The target is a TonB C-terminal domain-containing protein from Chryseobacterium.

Target sequence: MMIKGLRLLMILMFSFVFSQEERIQAQIDKPQREISKDSIYTMTEQGAEFPGGLDKFRQEFSKNFDISVIKGKGLFSCELTFVILENGQIINVEAKGNDRSFNAEAIRALNSMKNKVWKPGKINGEPVKSRYKIPFKINFE

Starting minibinder sequence: QKLSEEFWEKFFKQAEGNGIDAELFAIMSKEEILEIINQYLELQGLDPSKYPGAYDEFKKFFKKKLEELANQ

Here is the predicted structure of the unmutated complex.
């Protein structure tokens, strides 16, 4: 019951955000038919995968996250964004969220996991650089 | 030019395979969503410049997907 109400609210907020758009951005580019060695893809044919899957990633990330950096109460959230290289290593970890200390700790915690080698994303069977984004939320009481 | 409902169903499924679910799409910017759409079109061998309405179509089918999830 509450989950359905939350989803309906998201639909309403999503529609409202779209109606507030001030410009149309149509990407009219020549098609890129070849895999570029320098390109970073968010959509690949075979997605990048943490060893043991996303559940294992969340377990390990939570283990590394120092909750003592949280000041105050309520919802703390960020979006972790990073690049997974062709060899499975991660670079360019960023966090975008509502609290500076929470974001900084999320970045530190993820960087502490860089020795864990991902399965890279693939296009035409070839490893490519891929961009990965993971939301992370804690309701601190 | 327009894309079929089947195209969008496959698009959302492929996105999920890349870790992009409905919750993540809901917080992404238009620019981020367009990049993903154009990359998927290229993976399908299609020229993004021939689908200038793709973002409006995405919004339509994403709203439909959110409504389906709300009824589960």
């Amino acid at each position: 019951m509450m989950i359905k109400g939350l989803r309906l609210l998201m639909i309403l907020m999503f529609s409202f955000v779209f109606s507030q758009e001030e410009r149309i951005q149509a990407q009219i580019d020549k098609p890129q038919r070849e895999i570029s060695k320098d390109s970073i893809y968010t959509m690949t044919e075979q997605g990048a995968e943490f060893p043991g899957g996303l559940d294992k990633f969340r377990q390990e990330f939570s283990k590394n996250f120092d909750i003592s950096v949280i000041k105050g109460k309520g919802l703390f959230s960020c979006e972790l964004t990073f690049v997974i290289l062709e060899n499975g290593q991660i670079i360019n970890v960023e966090a975008k969220g509502n609290d500076r200390s929470f974001n900084a700790e999320a970045i530190r915690a993820l960087n502490s996991m860089k020795n864990k080698v991902w399965k890279p994303g693939k296009i035409n069977g070839e490893p490519v650089k891929s961009r990965y984004k993971i939301p992370f939320k804690i309701n601190f009481e | 030019q327009k894309l079929s409902e089947e195209f969008w169903e496959k698009f959302f499924k492929q996105a999920e395979g890349n870790g992009i679910d409905a919750e993540l799409f809901a917080i992404m910017s238009k620019e981020e969503i367009l990049e993903i759409i154009n990359q998927y079109l290229e993976l399908q061998g299609l020229d993004p410049s021939k689908y200038p309405g793709a973002y409006d179509e995405f919004k339509k089918f994403f709203k439909k997907k959110l409504e389906e999830l709300a009824n589960q």

Every structure and binding outcome here comes from computation, not from experiment.

## Variant 1: Ile27→Glu

The binder's Ile27, in helix 2, rests against target Glu79. What happens when it becomes acidic?

Prediction: Predicted affinity stays about level, and the starting design remains the running best. In a shifted pose, Glu27 forms a salt bridge with target Lys137 but also sits near the negative Glu79. Attraction and repulsion may cancel.

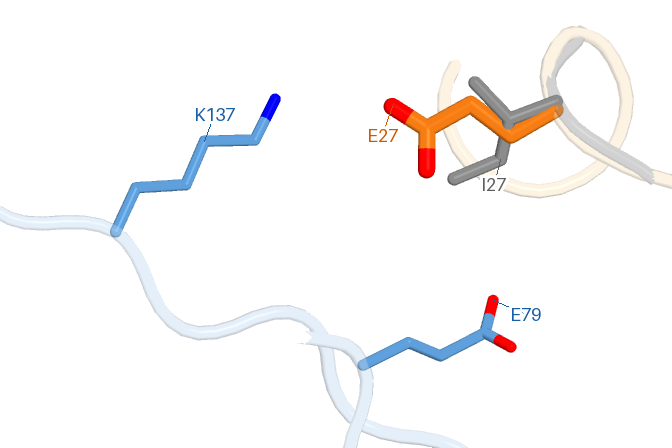
Ile27→Glu beside target Glu79 and Lys137, with the old binder laid onto the new pose, the old side chain gray, the new one orange and target residues blue. Dashes in these pictures mark polar contacts in a single prediction; the text counts only contacts that most of the models share.

## Variant 2: Ile36→Gly

Ile36, in the binder's helix 3, lies against target Thr42 and Met43. What does removing its side chain do?

Prediction: The replacement is expected to hurt, so isoleucine stays. Glycine only grazes Met43, although binder Ala15 now meets that residue. Lost hydrophobic packing is the likely cost, and glycine may also loosen the helix.

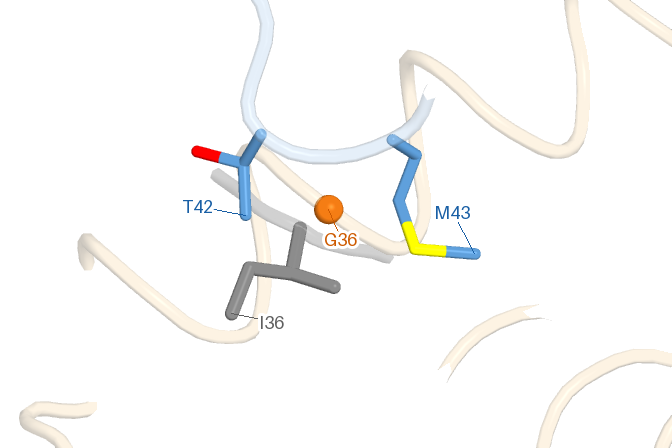
Ile36→Gly with target Thr42 and Met43.

## Variant 3: Glu35→Asp

Binder Glu35, in helix 3, makes a salt bridge with target Arg131. How does a shorter acid fare?

Prediction: Modelled binding is about the same, and glutamate is retained. The pose shifts, the bridge disappears, and Asp35 just brushes target Thr42. This suggests that the bridge adds little overall.

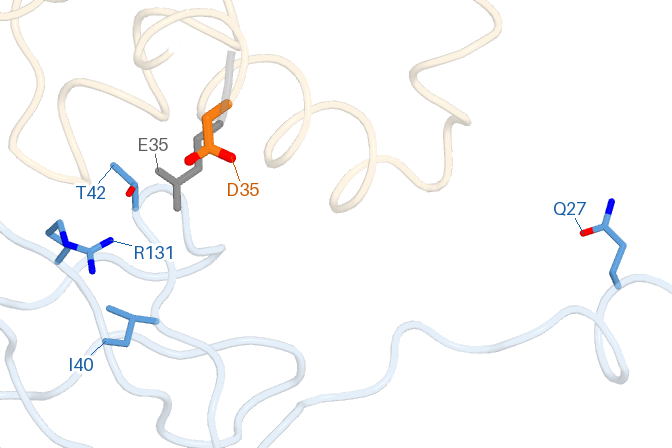
Glu35→Asp with target Gln27, Ile40, Thr42 and Arg131.

## Variant 4: Pro48→Phe

Pro48, in a binder loop, scarcely reaches target Pro31. Does an aromatic ring make a difference?

Prediction: The replacement is computed to be roughly neutral and is not kept. Phe48 finds no lasting partner. Elsewhere, binder Leu24 gains contact with target Pro135 while binder Gln39 loses contact with target Tyr41, perhaps an even trade.

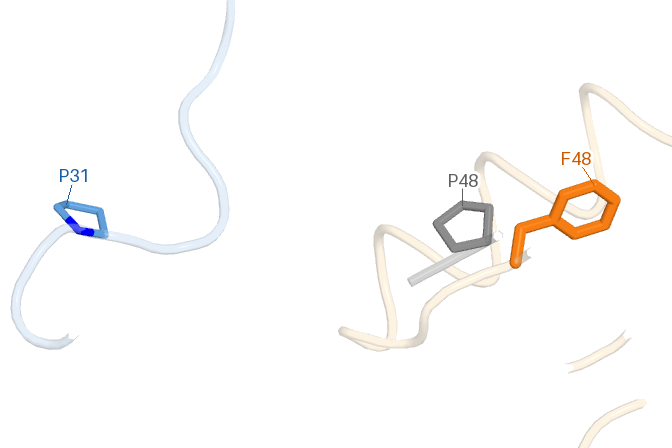
Pro48→Phe with target Pro31.

## Variant 5: Ala26→Tyr

The binder's Ala26, in helix 2, has only a glancing contact with target Phe14. What comes of a much larger side chain?

Prediction: Little change in binding is expected, and alanine stays. The tyrosine does not settle against the target, so its extra surface probably goes unused.

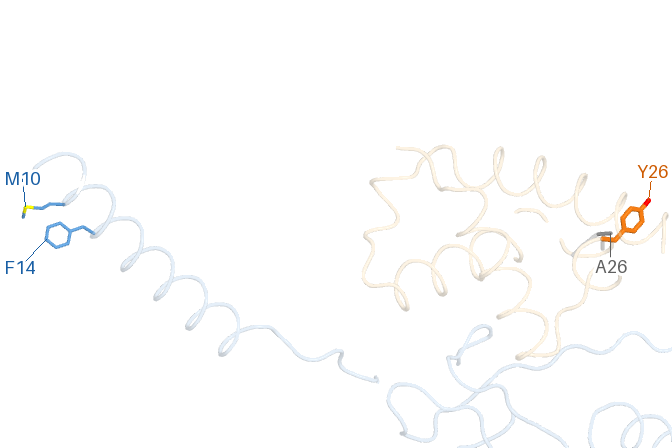
Ala26→Tyr with target Met10 and Phe14.

## Variant 6: Gln14→Phe

Binder Gln14, in helix 1, leans on target Met43 and hydrogen-bonds to the backbone of target Thr44 and Glu45. How does phenylalanine compare?

Prediction: Predicted affinity falls sharply, and the variant is dropped. It cannot be placed reliably on the target, so its contacts are unknown. Phenylalanine cannot make glutamine's side-chain hydrogen bonds, and its ring may crowd this target loop.

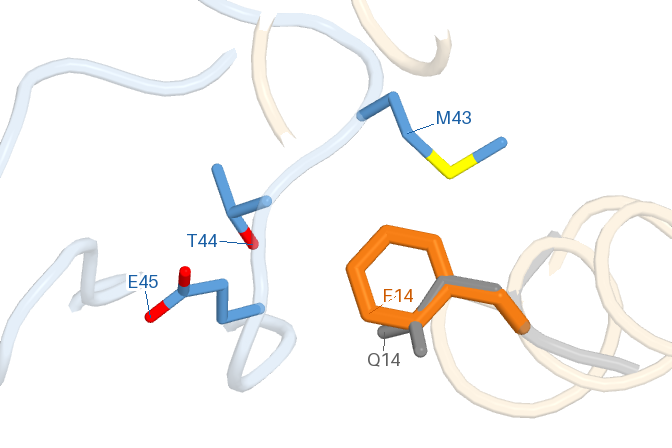
Gln14→Phe laid onto the earlier design's pose, with target Met43, Thr44 and Glu45.

## Variant 7: Lys59→Leu

Lys59, in the binder's helix 4, lies along target Phe18. What follows when it turns hydrophobic?

Prediction: Computed binding hardly moves, and lysine is kept. The binder repositions, leaving Leu59 without a consistent target contact. The contact with Phe18 therefore seems dispensable.

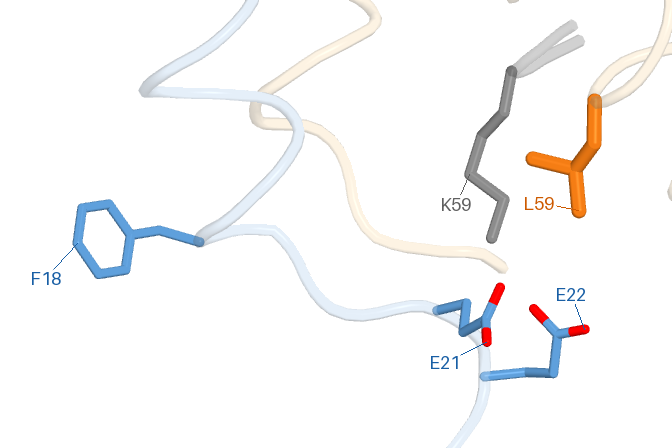
Lys59→Leu with target Phe18, Glu21 and Glu22.

## Variant 8: Glu35→Tyr

In the running best, binder Glu35 still pairs with target Arg131. What does tyrosine do there?

Prediction: It is predicted to impair binding and is set aside. The pose shifts, and Tyr35 trades the salt bridge for a hydrogen bond to the backbone of target Ile40. Aspartate loses the same bridge without a clear penalty, so the cost more plausibly lies in accommodating the bulky ring.

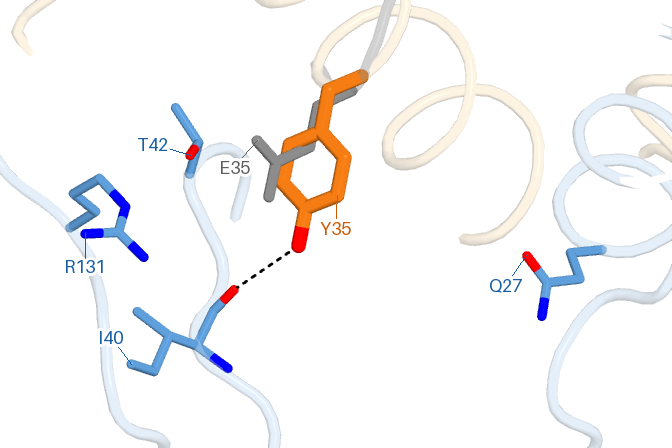
Glu35→Tyr with target Gln27, Ile40, Thr42 and Arg131.

## Variant 9: Gln39→Glu

Binder Gln39, in helix 3, sits against target Tyr41 and hydrogen-bonds to the backbone of target Thr42 and Met43. What if it keeps its shape but takes a negative charge?

Prediction: Predicted affinity rises, and this variant becomes the running best. Glu39 preserves those contacts and also nestles against Thr42. A carboxylate is a strong acceptor for backbone NH groups, which may explain the gain.

Its neighbors adjust and may contribute. Binder Ala15 meets target Met43, while binder Gln14 moves a backbone hydrogen bond from target Glu45 to Met43 and settles against target Thr44. Binder Ile27 and Leu43 ease away from target Glu79 and Thr44, respectively.

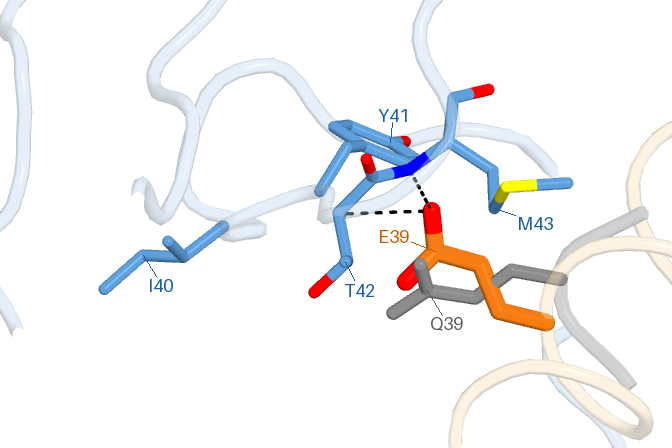
Gln39→Glu with target Ile40, Tyr41, Thr42 and Met43.

## Variant 10: Ile36→Val

With Glu39 in place, binder Ile36 still contacts target Thr42 and Met43. Does trimming one carbon matter?

Prediction: The trim is computed to be unfavorable, so isoleucine stays. In a shifted pose, Val36 reaches Thr42 but not Met43. That methionine also loses its contact with binder Ala15 and its hydrogen bond with binder Gln14. Gains elsewhere, including a salt bridge from binder Glu23 to target Lys137, apparently do not compensate. As with glycine, poorer coverage of Met43 is the likely cause.

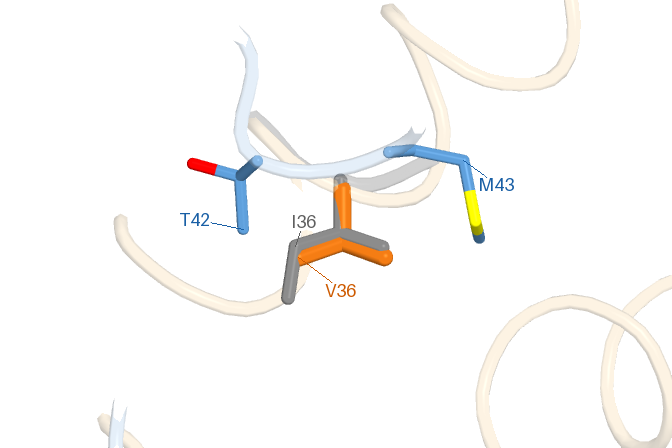
Ile36→Val with target Thr42 and Met43, the old binder laid onto the new pose.

## Variant 11: Glu23→Ile

Binder Glu23, in helix 2, pairs with target Lys137 in the starting design but only skims it in the running best. What does removing the charge do?

Prediction: It is expected neither to help nor to hurt, and is not carried forward. The pose shifts, and Ile23 has no stable target partner. There is probably little interaction left here to lose.

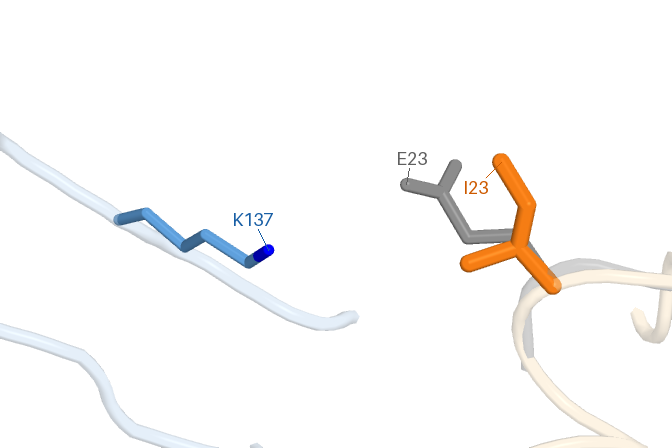
Glu23→Ile with target Lys137.

## Variant 12: Ile27→Glu

Binder Ile27 now has only faint contact with target Glu79. How does glutamate fare here in a binder carrying Glu39?

Prediction: This time it is predicted to improve binding, giving a new running best. The pose shifts and Glu27 again forms a salt bridge with target Lys137, now without the close approach to Glu79. The attraction is probably no longer offset by repulsion, and binder Glu23 may compete less for the lysine. A replacement that is neutral in one design can thus matter in another.

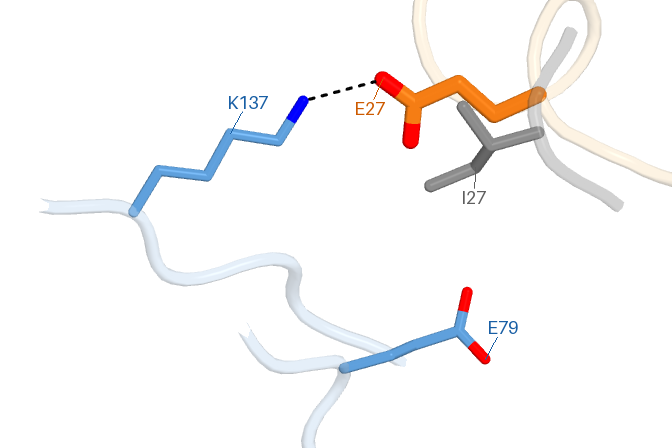
Ile27→Glu with target Glu79 and Lys137.

## Variant 13: Leu69→Glu

The backbone of binder Leu69, in helix 4, hydrogen-bonds to target Arg7 at the start, but the residue has no persistent target contact in the running best. What does an acid do here?

Prediction: Predicted affinity is essentially unchanged, and leucine stays. Although the pose moves, Glu69 does not engage the target either, which probably explains the indifference.

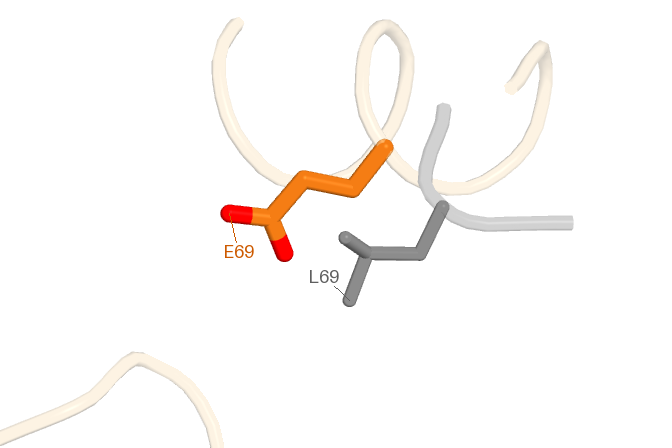
Leu69→Glu, with no target residue near enough to draw.

## Variant 14: Phe62→Leu

Binder Phe62, in helix 4, meets target Phe14 at the start but has no regular target partner in the running best. What is the effect of a smaller hydrophobic residue?

Prediction: Leucine is predicted to boost binding and joins Glu27 and Glu39 in the running best. Leu62 also lacks a lasting target contact, so its own interactions do not explain the gain. Binder Leu24 does pick up target Pro135, possibly through a change in how the helices fit together, but that contact also appears in the neutral Pro48→Phe variant.

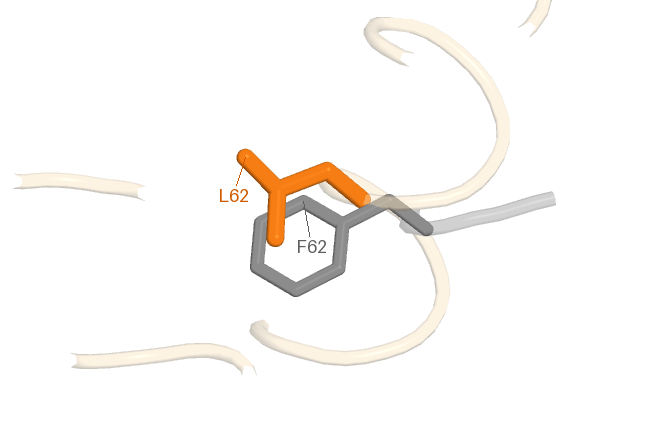
Phe62→Leu, with no target residue close enough to show.

## Variant 15: Tyr40→Ile

The binder's Tyr40, in helix 3, presses against target Met43. What happens when its ring gives way to a branched side chain?

Prediction: The replacement is predicted to diminish binding greatly and is discarded. No dependable bound arrangement emerges. Isoleucine may lack the reach and flat face that suit a ring to methionine, or it may disturb the binder's own packing.

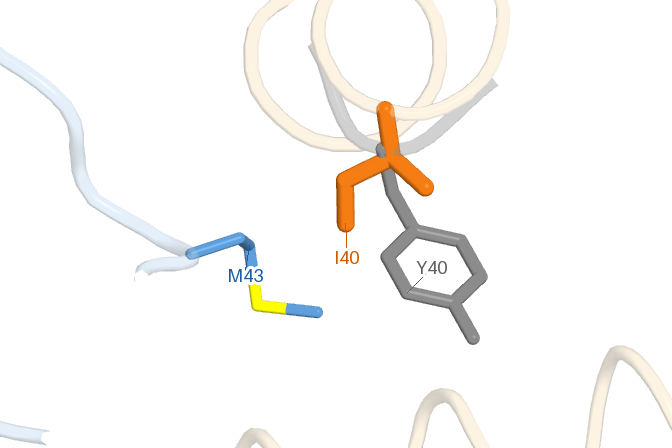
Tyr40→Ile laid onto the earlier design's pose, with target Met43.

## Variant 16: Gln14→Phe

Binder Gln14 now lies against target Met43 and Thr44 and hydrogen-bonds to the backbone of both. How does phenylalanine fare in this setting?

Prediction: Again it is expected to hurt badly, and glutamine stays. The binder's placement is too uncertain to assign contacts. The same result in two designs suggests that this site needs a slim polar side chain able to bond with the target's backbone.

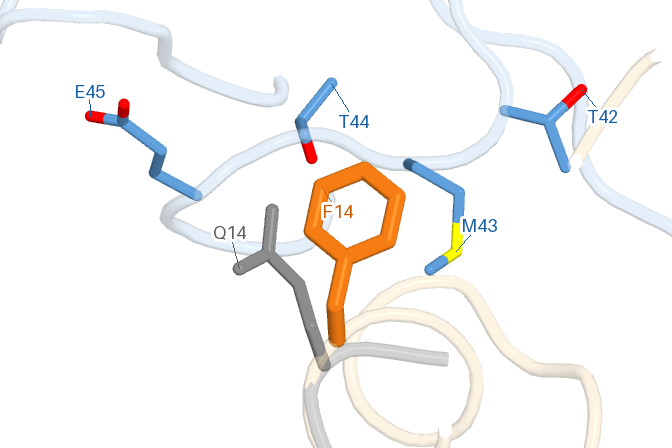
Gln14→Phe laid onto the earlier design's pose, with target Thr42, Met43, Thr44 and Glu45.

## Variant 17: Glu42→Trp

Binder Glu42, in helix 3, lightly brushes target Arg33. What does a large aromatic side chain bring?

Prediction: Tryptophan is computed to be strongly unfavorable and is not kept. It rests against target Arg33 and Tyr41, and binder Leu43 gains contact with target Thr44 and Glu45. However, binder Ala15 loses target Met43, while binder Gln14 stops nestling against Thr44 and switches a backbone hydrogen bond from Met43 to Glu45. Bulk at the rim may disturb the fit at the center, and losing an acid near Arg33 may add to the cost.

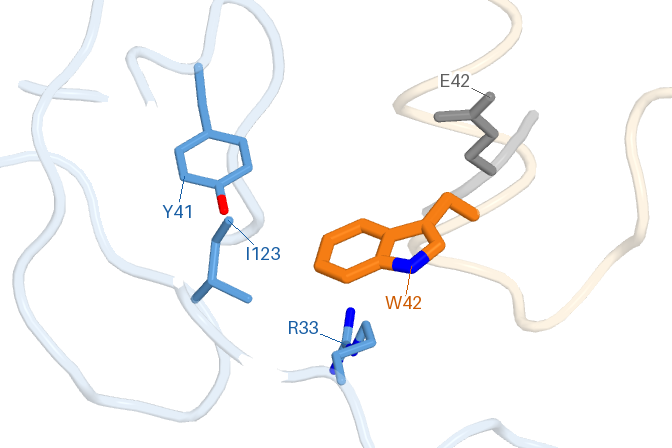
Glu42→Trp with target Arg33, Tyr41 and Ile123.

## Which design comes out best?

Variant 14, carrying Ile27→Glu + Gln39→Glu + Phe62→Leu, is the overall best. Its predicted binding is far better than that of the starting design, and its interface is modelled with confidence.

Final sequence: QKLSEEFWEKFFKQAEGNGIDAELFAEMSKEEILEIINEYLELQGLDPSKYPGAYDEFKKFLKKKLEELANQ

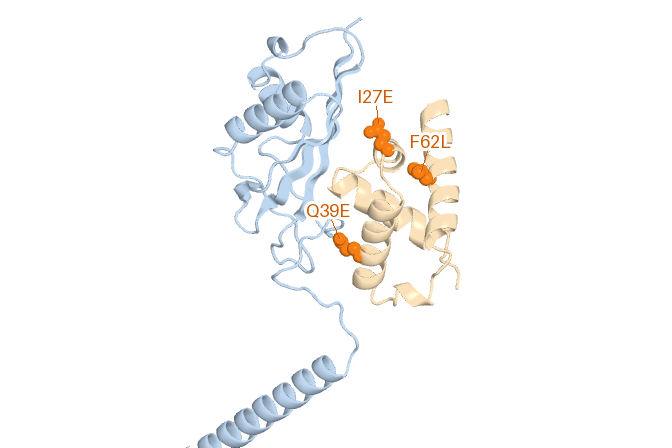
The whole final complex, with the target pale blue, the binder pale orange and the side chains that differ from the start as orange spheres.

## What does this target want from a binder?

The predictions favor a close fit around the target loop from Tyr41 to Glu45, above all Met43. Binder Phe11, Gln14, Ala15 and Asn18 in helix 1 and Ile36, Tyr40 and Leu43 in helix 3 surround that methionine. Among the side chains tried, isoleucine is preferred to smaller ones at binder position 36, and tyrosine to isoleucine at 40. The loop's backbone calls for polar partners, supplied by binder Gln14, Asn18 and Glu39, with glutamate favored over glutamine at 39.

Along the neighboring target strand, the favored design pairs binder Glu27 and Glu32 with target Lys137 and Lys133, respectively. Binder Leu24 and Met28 also lie against Lys133, and Leu24 reaches target Pro135. The acid at 27 appears to help only when it stays clear of target Glu79. Outside the interface, leucine is favored over phenylalanine at binder position 62, for reasons that remain unclear.

The predictions argue against shrinking binder Ile36, removing the ring of Tyr40, or placing bulky aromatics at binder positions 14, 35 and 42. The replacements tried at 23, 26, 48, 59 and 69 make little computed difference.